Shaping a minibinder against a Pseudomonas recombinase family protein

The surface that the binder covers on its target, a recombinase family protein from Pseudomonas, is largely helical and hydrophobic, with adjoining loops that offer backbone groups for hydrogen bonding. All structures and binding effects described here are computed rather than measured.

Target sequence: MRTLAYVSTNSLSTEIQRCEIAQLHNVEHWFADEALSESVSVLEQPGFMDALKFARRGDTLIVHSIQSLGKCSLELFDALKALRAKGANVISVQEGFDLSSPQAKAFLKTAGGLAQLKRIISGGQNSTAKRANH

Starting binder, 88 residues: MKKKKKTKKFLKLLDFHLKEFVDRIDDLIKSYSSNHKFAELIYEFAMQFLSSFAASFPKDDPEIRKILRRRMRKLKRFGRRFRRRRRR

In silico complex, binder last:
């Protein structure tokens, strides 16, 4: 099992985030994003995408706060879904969120069901777009 | 599309998935009962998720609107139970 960490610029400096994560976890690989617009999804940020590409089944990604993965519910859901699809766990230090918990897994599954219904409404045809757009 | 049979099946699936979402959010919130700030954040994210989801439906569909209103009302009640503990 490998321990990864992701930090990003927000109201708390990345230096503090790194320190607080390192106090609790032996991080093997660090990933970071800085100076990026808040209007850009974390799935489009290079540091997070590097972490996602590097991640594999059994890895744990540590973040300081769950909000590092998304400012709105849809962005957060998408980021968590992508990490779970890699078989990676997610733990937030500040909140104690744990994606491997039964409650978090069940929630993601139900949110996925709603997203599937949304696809039926918005398109209702072949979903062959190789870049998951909806 | 003018298939009424498809609409009936879709409404059943919509109600089922909305109920599951609301019930699992309740479970998730309860698992953080010792962290009221984070539990409230989960509630806010869930409300935002459902509001965004609801916006993707036609406003003039009374059956969809009825289901969405019922399930959103139940989720809002979770927030009230939450705030009861904010007495001074």

The binder's first helix follows the target from Gln103 to Ile121, and its Tyr32 reaches the target loop around Gly96. The second helix covers the target from Ile66 to Phe77 and also meets Leu114 and Lys118. Each mutant is made from, and compared with, the best design so far, called the incumbent. Changes always refer to the binder.

L28I is predicted to reduce affinity sharply compared with the starting design, which remains the incumbent. Leu28, in the first helix, rests against the target's Gln103, Ala104 and Phe107. Isoleucine loses Ala104, and elsewhere binder Phe49 parts from target Phe77. The two side chains are equal in size, but isoleucine branches closer to the backbone, so shape probably matters here.

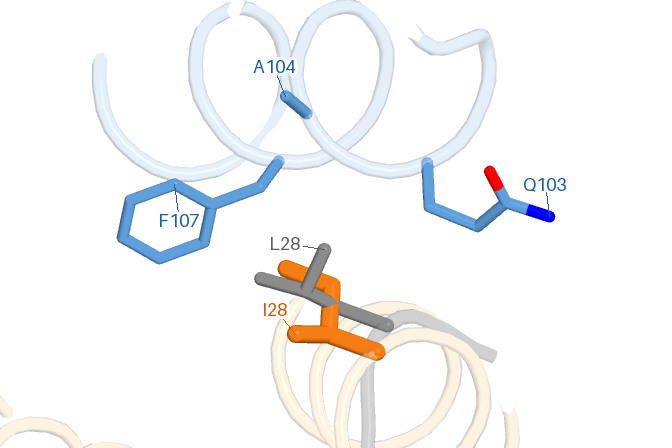
L28I beside target Gln103, Ala104 and Phe107, with the old side chain in gray, the new one in orange and target residues in blue. Each close-up shows one of several predicted models, with close polar atoms joined by dashes; the discussion ignores those that don't recur across predictions.

The modeled complex suggests that Q48E tightens binding, and this mutant becomes the incumbent. In the second helix, Gln48 touches target Cys72 and hydrogen-bonds to both the backbone and side chain of Ser73. Glutamate keeps the packing and the backbone bond but loses the side-chain bond, while binder Phe10 and Leu14 leave target Leu117. These losses do not explain the gain, though a charged carboxylate may accept a stronger backbone hydrogen bond.

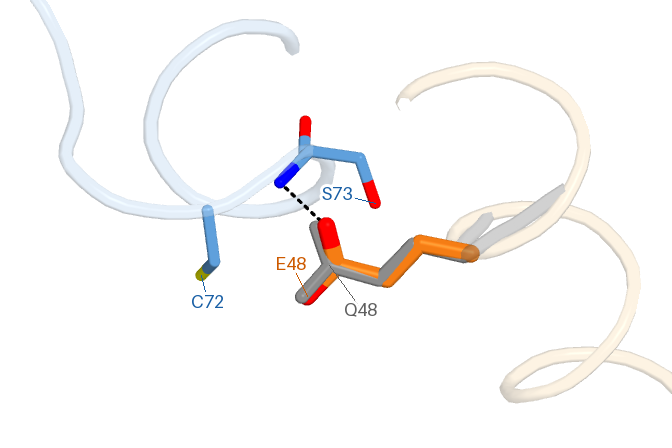
Q48E beside target Cys72 and Ser73.

Benchmarked against the incumbent, L41F ranks about equally for predicted binding and is not kept. Leu41 of the second helix meets target Gln67. The larger ring also reaches Ile66 and Leu76, and binder Phe10 and Leu14 regain target Leu117. Wider contact does not by itself make a better design.

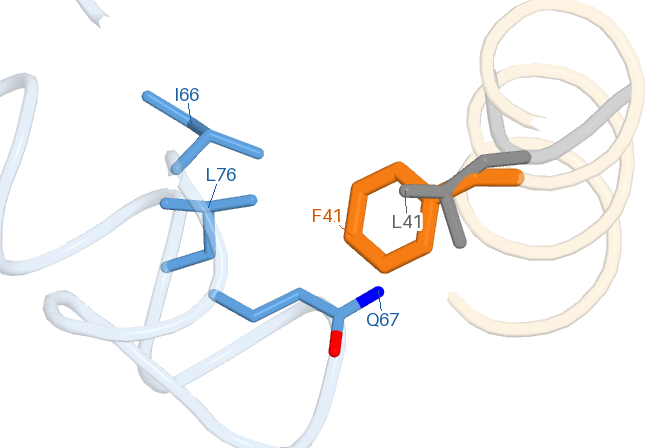
L41F with target Ile66, Gln67 and Leu76.

The K9H+F21T form is expected to grip the target far less tightly, and it is set aside. Both positions lie in the first helix. Lys9 has no lasting contact with the target, whereas Phe21 nestles among its Phe107, Thr110, Ala111 and Leu114. The mutant cannot be placed reliably on the target. Trading a large ring for small, polar threonine is the likelier cause, although neither change is tested alone.

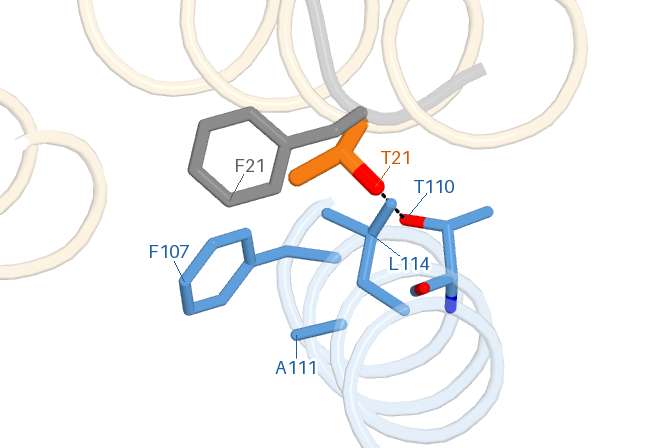
F21T among target Phe107, Thr110, Ala111 and Leu114.

When Y32D is put into the binder, predicted affinity falls steeply, so the incumbent stands. Tyr32 lies against target Gly96 and Phe97 and hydrogen-bonds to the backbone of Gly96 and Asp98. With aspartate, no dependable bound arrangement emerges. The short, charged side chain presumably can neither replace the ring's packing nor span the distance to the loop.

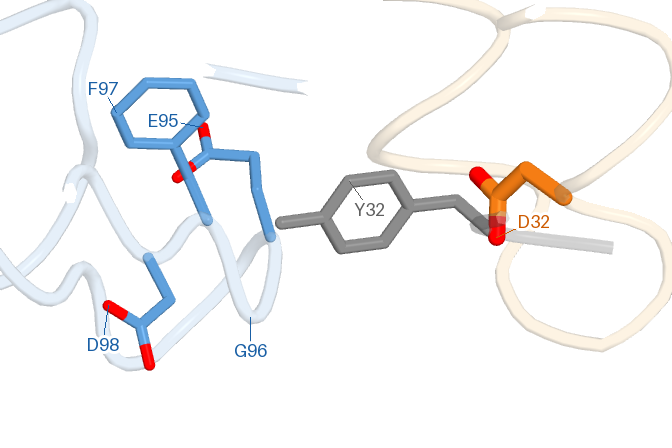
Y32D beside target Glu95, Gly96, Phe97 and Asp98.

For E20A+I25V, the computed binding outlook is positive, and both changes join Q48E in the incumbent. In the first helix, Glu20 leans on target Thr110, which alanine only grazes. Valine preserves the contact of Ile25 with target Phe107, and binder Leu13 now reaches target Leu117. Smaller side chains may let the helix settle more comfortably, but the benefit cannot be assigned to either change.

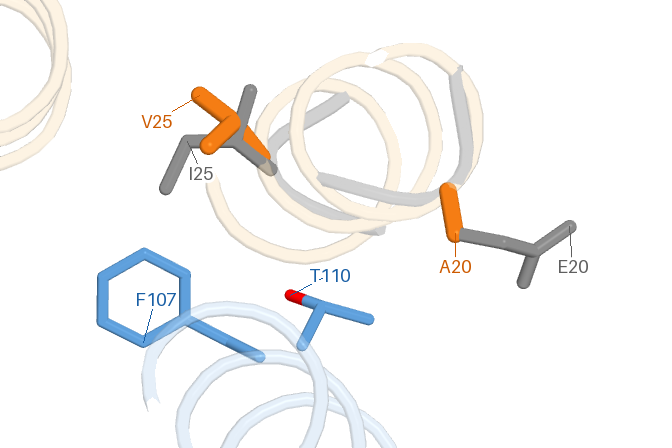
E20A+I25V with target Phe107 and Thr110.

R24V is predicted to reduce affinity relative to this incumbent and is dropped. Arg24, in the first helix, lies across target Ala106 and Thr110. Valine keeps both and adds Phe107, but binder His17 loses target Leu117 and binder Leu28 loses target Ala104. A branch close to the backbone may disturb the seating of the helix.

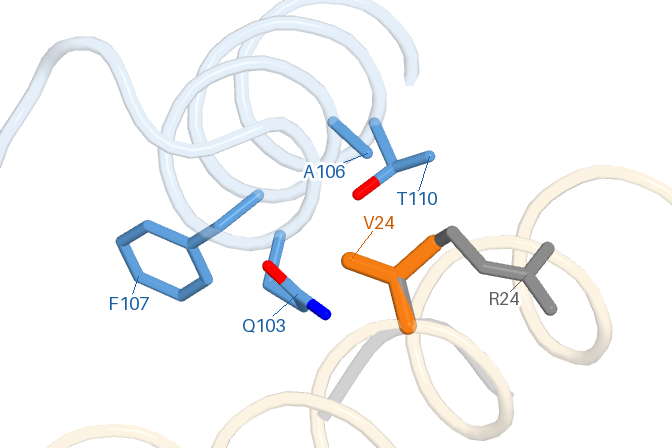
R24V near target Gln103, Ala106, Phe107 and Thr110.

The modeled complex suggests that R24V+K37A loosens binding, and neither change is retained. Valine again adds target Phe107 to the contacts that arginine makes, while binder Phe49 loses its packing against target Ser73. Position 37, in the second helix, has no settled partner on the target as lysine or alanine. Since R24V is unfavorable alone, it probably accounts for this result too.

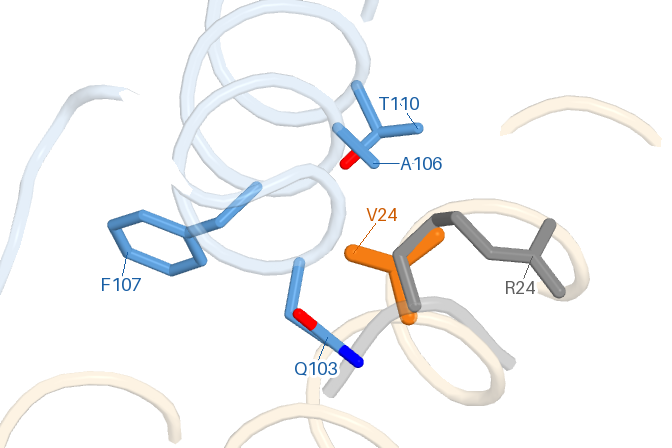
The R24V change of R24V+K37A, near target Gln103, Ala106, Phe107 and Thr110.

Set against the incumbent, S52N ranks about the same for predicted binding and is not adopted. Ser52, in the second helix, only brushes target Leu74, and the longer asparagine makes fuller contact. A polar amide probably gains little from lying against a hydrocarbon side chain.

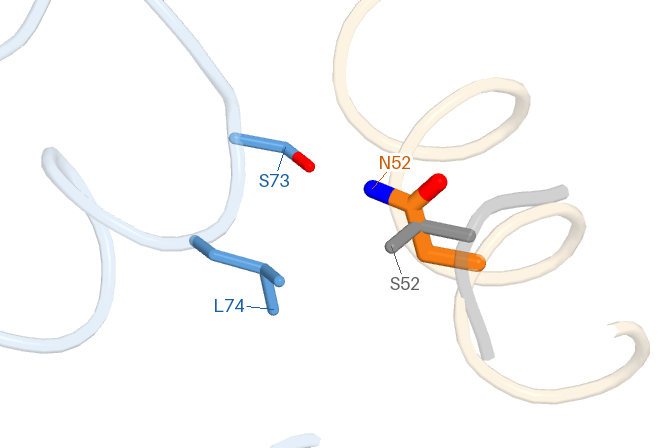
S52N beside target Ser73 and Leu74.

The L28I form of the present incumbent is expected to hold the target much less tightly and is discarded. This time isoleucine retains all of leucine's target partners, Gln103, Ala104 and Phe107. Binder Phe38 gains target Ile66, and binder Phe49 loses its packing with target Ser73. The contacts hardly explain so large a penalty, which may reflect isoleucine's shape or its weaker preference for helices.

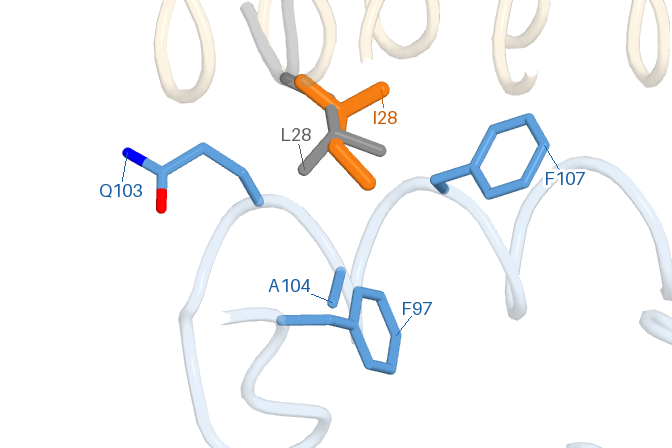
L28I with target Phe97, Gln103, Ala104 and Phe107.

When L13E+L28I is introduced, computed affinity drops sharply, and the incumbent stays. Leu13 of the first helix rests on target Leu117, which glutamate scarcely reaches, although binder Phe10 picks up that contact. At position 28, isoleucine keeps target Gln103 and Ala104 but loses Phe107. L28I alone carries a large penalty, so this mutant says little about glutamate at position 13.

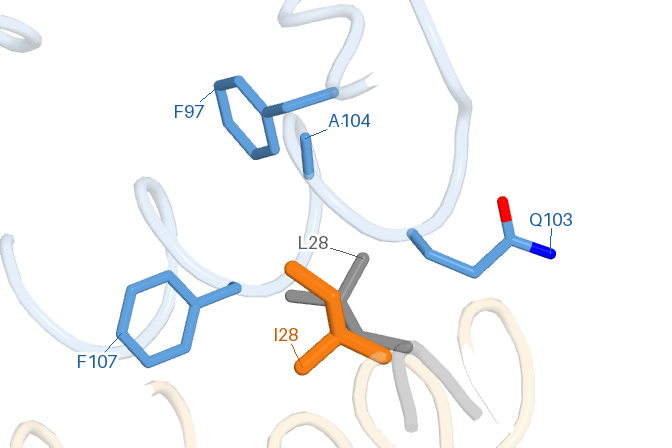
The L28I change of L13E+L28I, with target Phe97, Gln103, Ala104 and Phe107.

For E48F, the predicted binding outlook is strongly negative, and glutamate is retained. Phenylalanine exchanges contact with target Cys72 and Ser73 for Leu74, and its ring cannot make glutamate's hydrogen bond to the Ser73 backbone. Binder Asn35 also loses its bond to the backbone of target Glu95, while binder Phe45 gains target Phe77 and Phe107. The added hydrophobic packing apparently cannot compensate for the lost polar anchors.

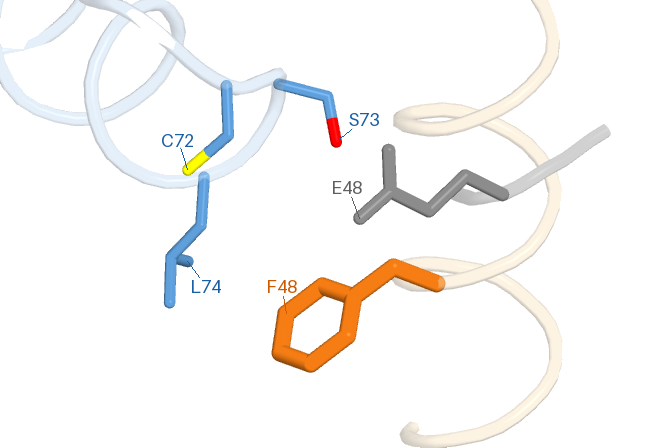
E48F beside target Cys72, Ser73 and Leu74.

F49L is predicted to lower affinity compared with the incumbent and is not carried forward. From the second helix, Phe49 bridges two target helices, touching Ser73, Leu74 and Phe77 on one and Ala111 and Leu114 on the other. Leucine keeps the hydrogen bond from its own backbone to Ser73 but loses all of that packing. Hydrophobicity seems insufficient without the reach and breadth of the ring.

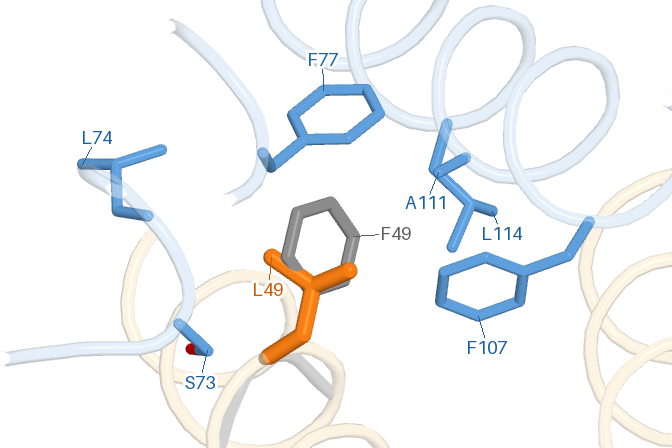
F49L among target Ser73, Leu74, Phe77, Phe107, Ala111 and Leu114.

The modeled complex suggests that S56A leaves binding essentially unchanged, so serine stays. At this position, near the end of the second helix, both side chains touch target Lys118. The serine hydroxyl therefore appears to contribute little.

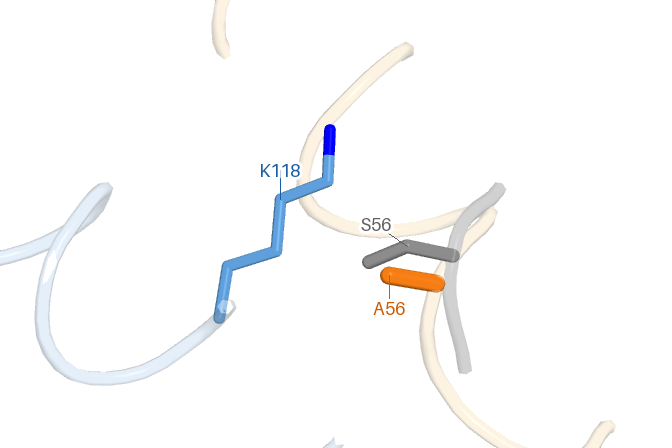
S56A beside target Lys118.

Benchmarked against the incumbent, Y32T+L41F ranks lower for predicted binding and is set aside. Threonine gives up tyrosine's packing and hydrogen bonds at the target loop, and binder Asn35 and Phe38 both lose target Glu95. Phe41 trades target Gln67 for Ile66, Leu76 and Phe97, while binder Phe38 gains target Leu99 and binder Phe45 gains target Phe77 and Phe107. Because L41F alone is neutral in an earlier incumbent, the missing tyrosine is the likelier cause, though Y32T is not tested separately.

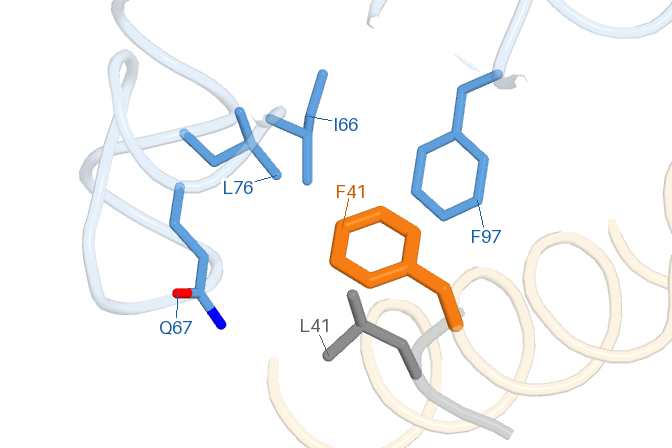
The L41F change of Y32T+L41F, with target Ile66, Gln67, Leu76 and Phe97.

The R24A form is expected to grip the target about as tightly as the incumbent, which keeps its place. Alanine touches target Ala106 and Thr110 just as arginine does, so neither length nor charge seems necessary. The penalty for valine is thus more plausibly due to its branched shape, which suits a helix less well, than to the removal of arginine.

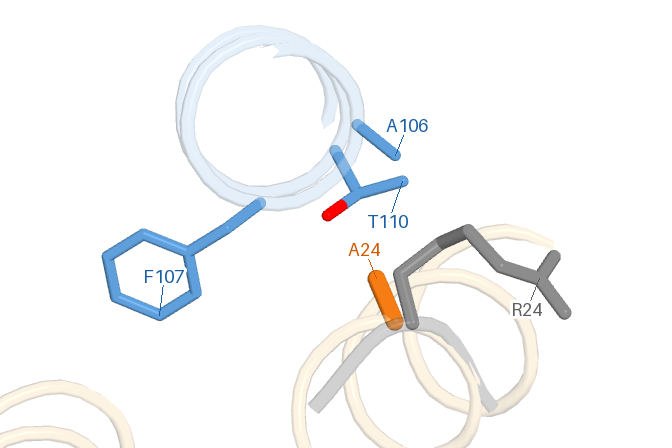
R24A near target Ala106, Phe107 and Thr110.

The best design overall is E20A+I25V+Q48E. It is predicted to bind far better than the starting design, and its interface is modeled with confidence.

Final sequence: MKKKKKTKKFLKLLDFHLKAFVDRVDDLIKSYSSNHKFAELIYEFAMEFLSSFAASFPKDDPEIRKILRRRMRKLKRFGRRFRRRRRR

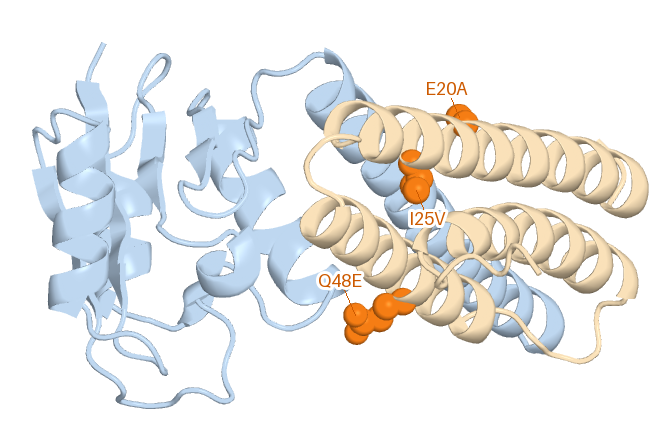
The whole final complex, with the target in pale blue, the binder in pale orange and the side chains of E20A+I25V+Q48E as orange spheres.

The predictions favor a binder with a closely fitted hydrophobic center and hydrogen bonds to the target backbone beside it. In the center, they favor leucine at binder position 28 against target Gln103, Ala104 and Phe107, and phenylalanine at 49 between the target helices. Phenylalanine at 21 probably belongs with them, although the evidence comes from a paired change. For the polar anchors, they favor tyrosine at 32, reaching target Gly96 and Asp98, and glutamate at 48, engaging target Ser73. Alanine at 20 and valine at 25 are favored as a pair.

The predictions tolerate phenylalanine at binder position 41, asparagine at 52 and alanine at 24 or 56, without rewarding them. They argue against isoleucine at 28 and valine at 24, against replacing the rings at 21, 32 and 49 with the smaller side chains tried, and against giving up the hydrogen bond at 48 for hydrophobic bulk.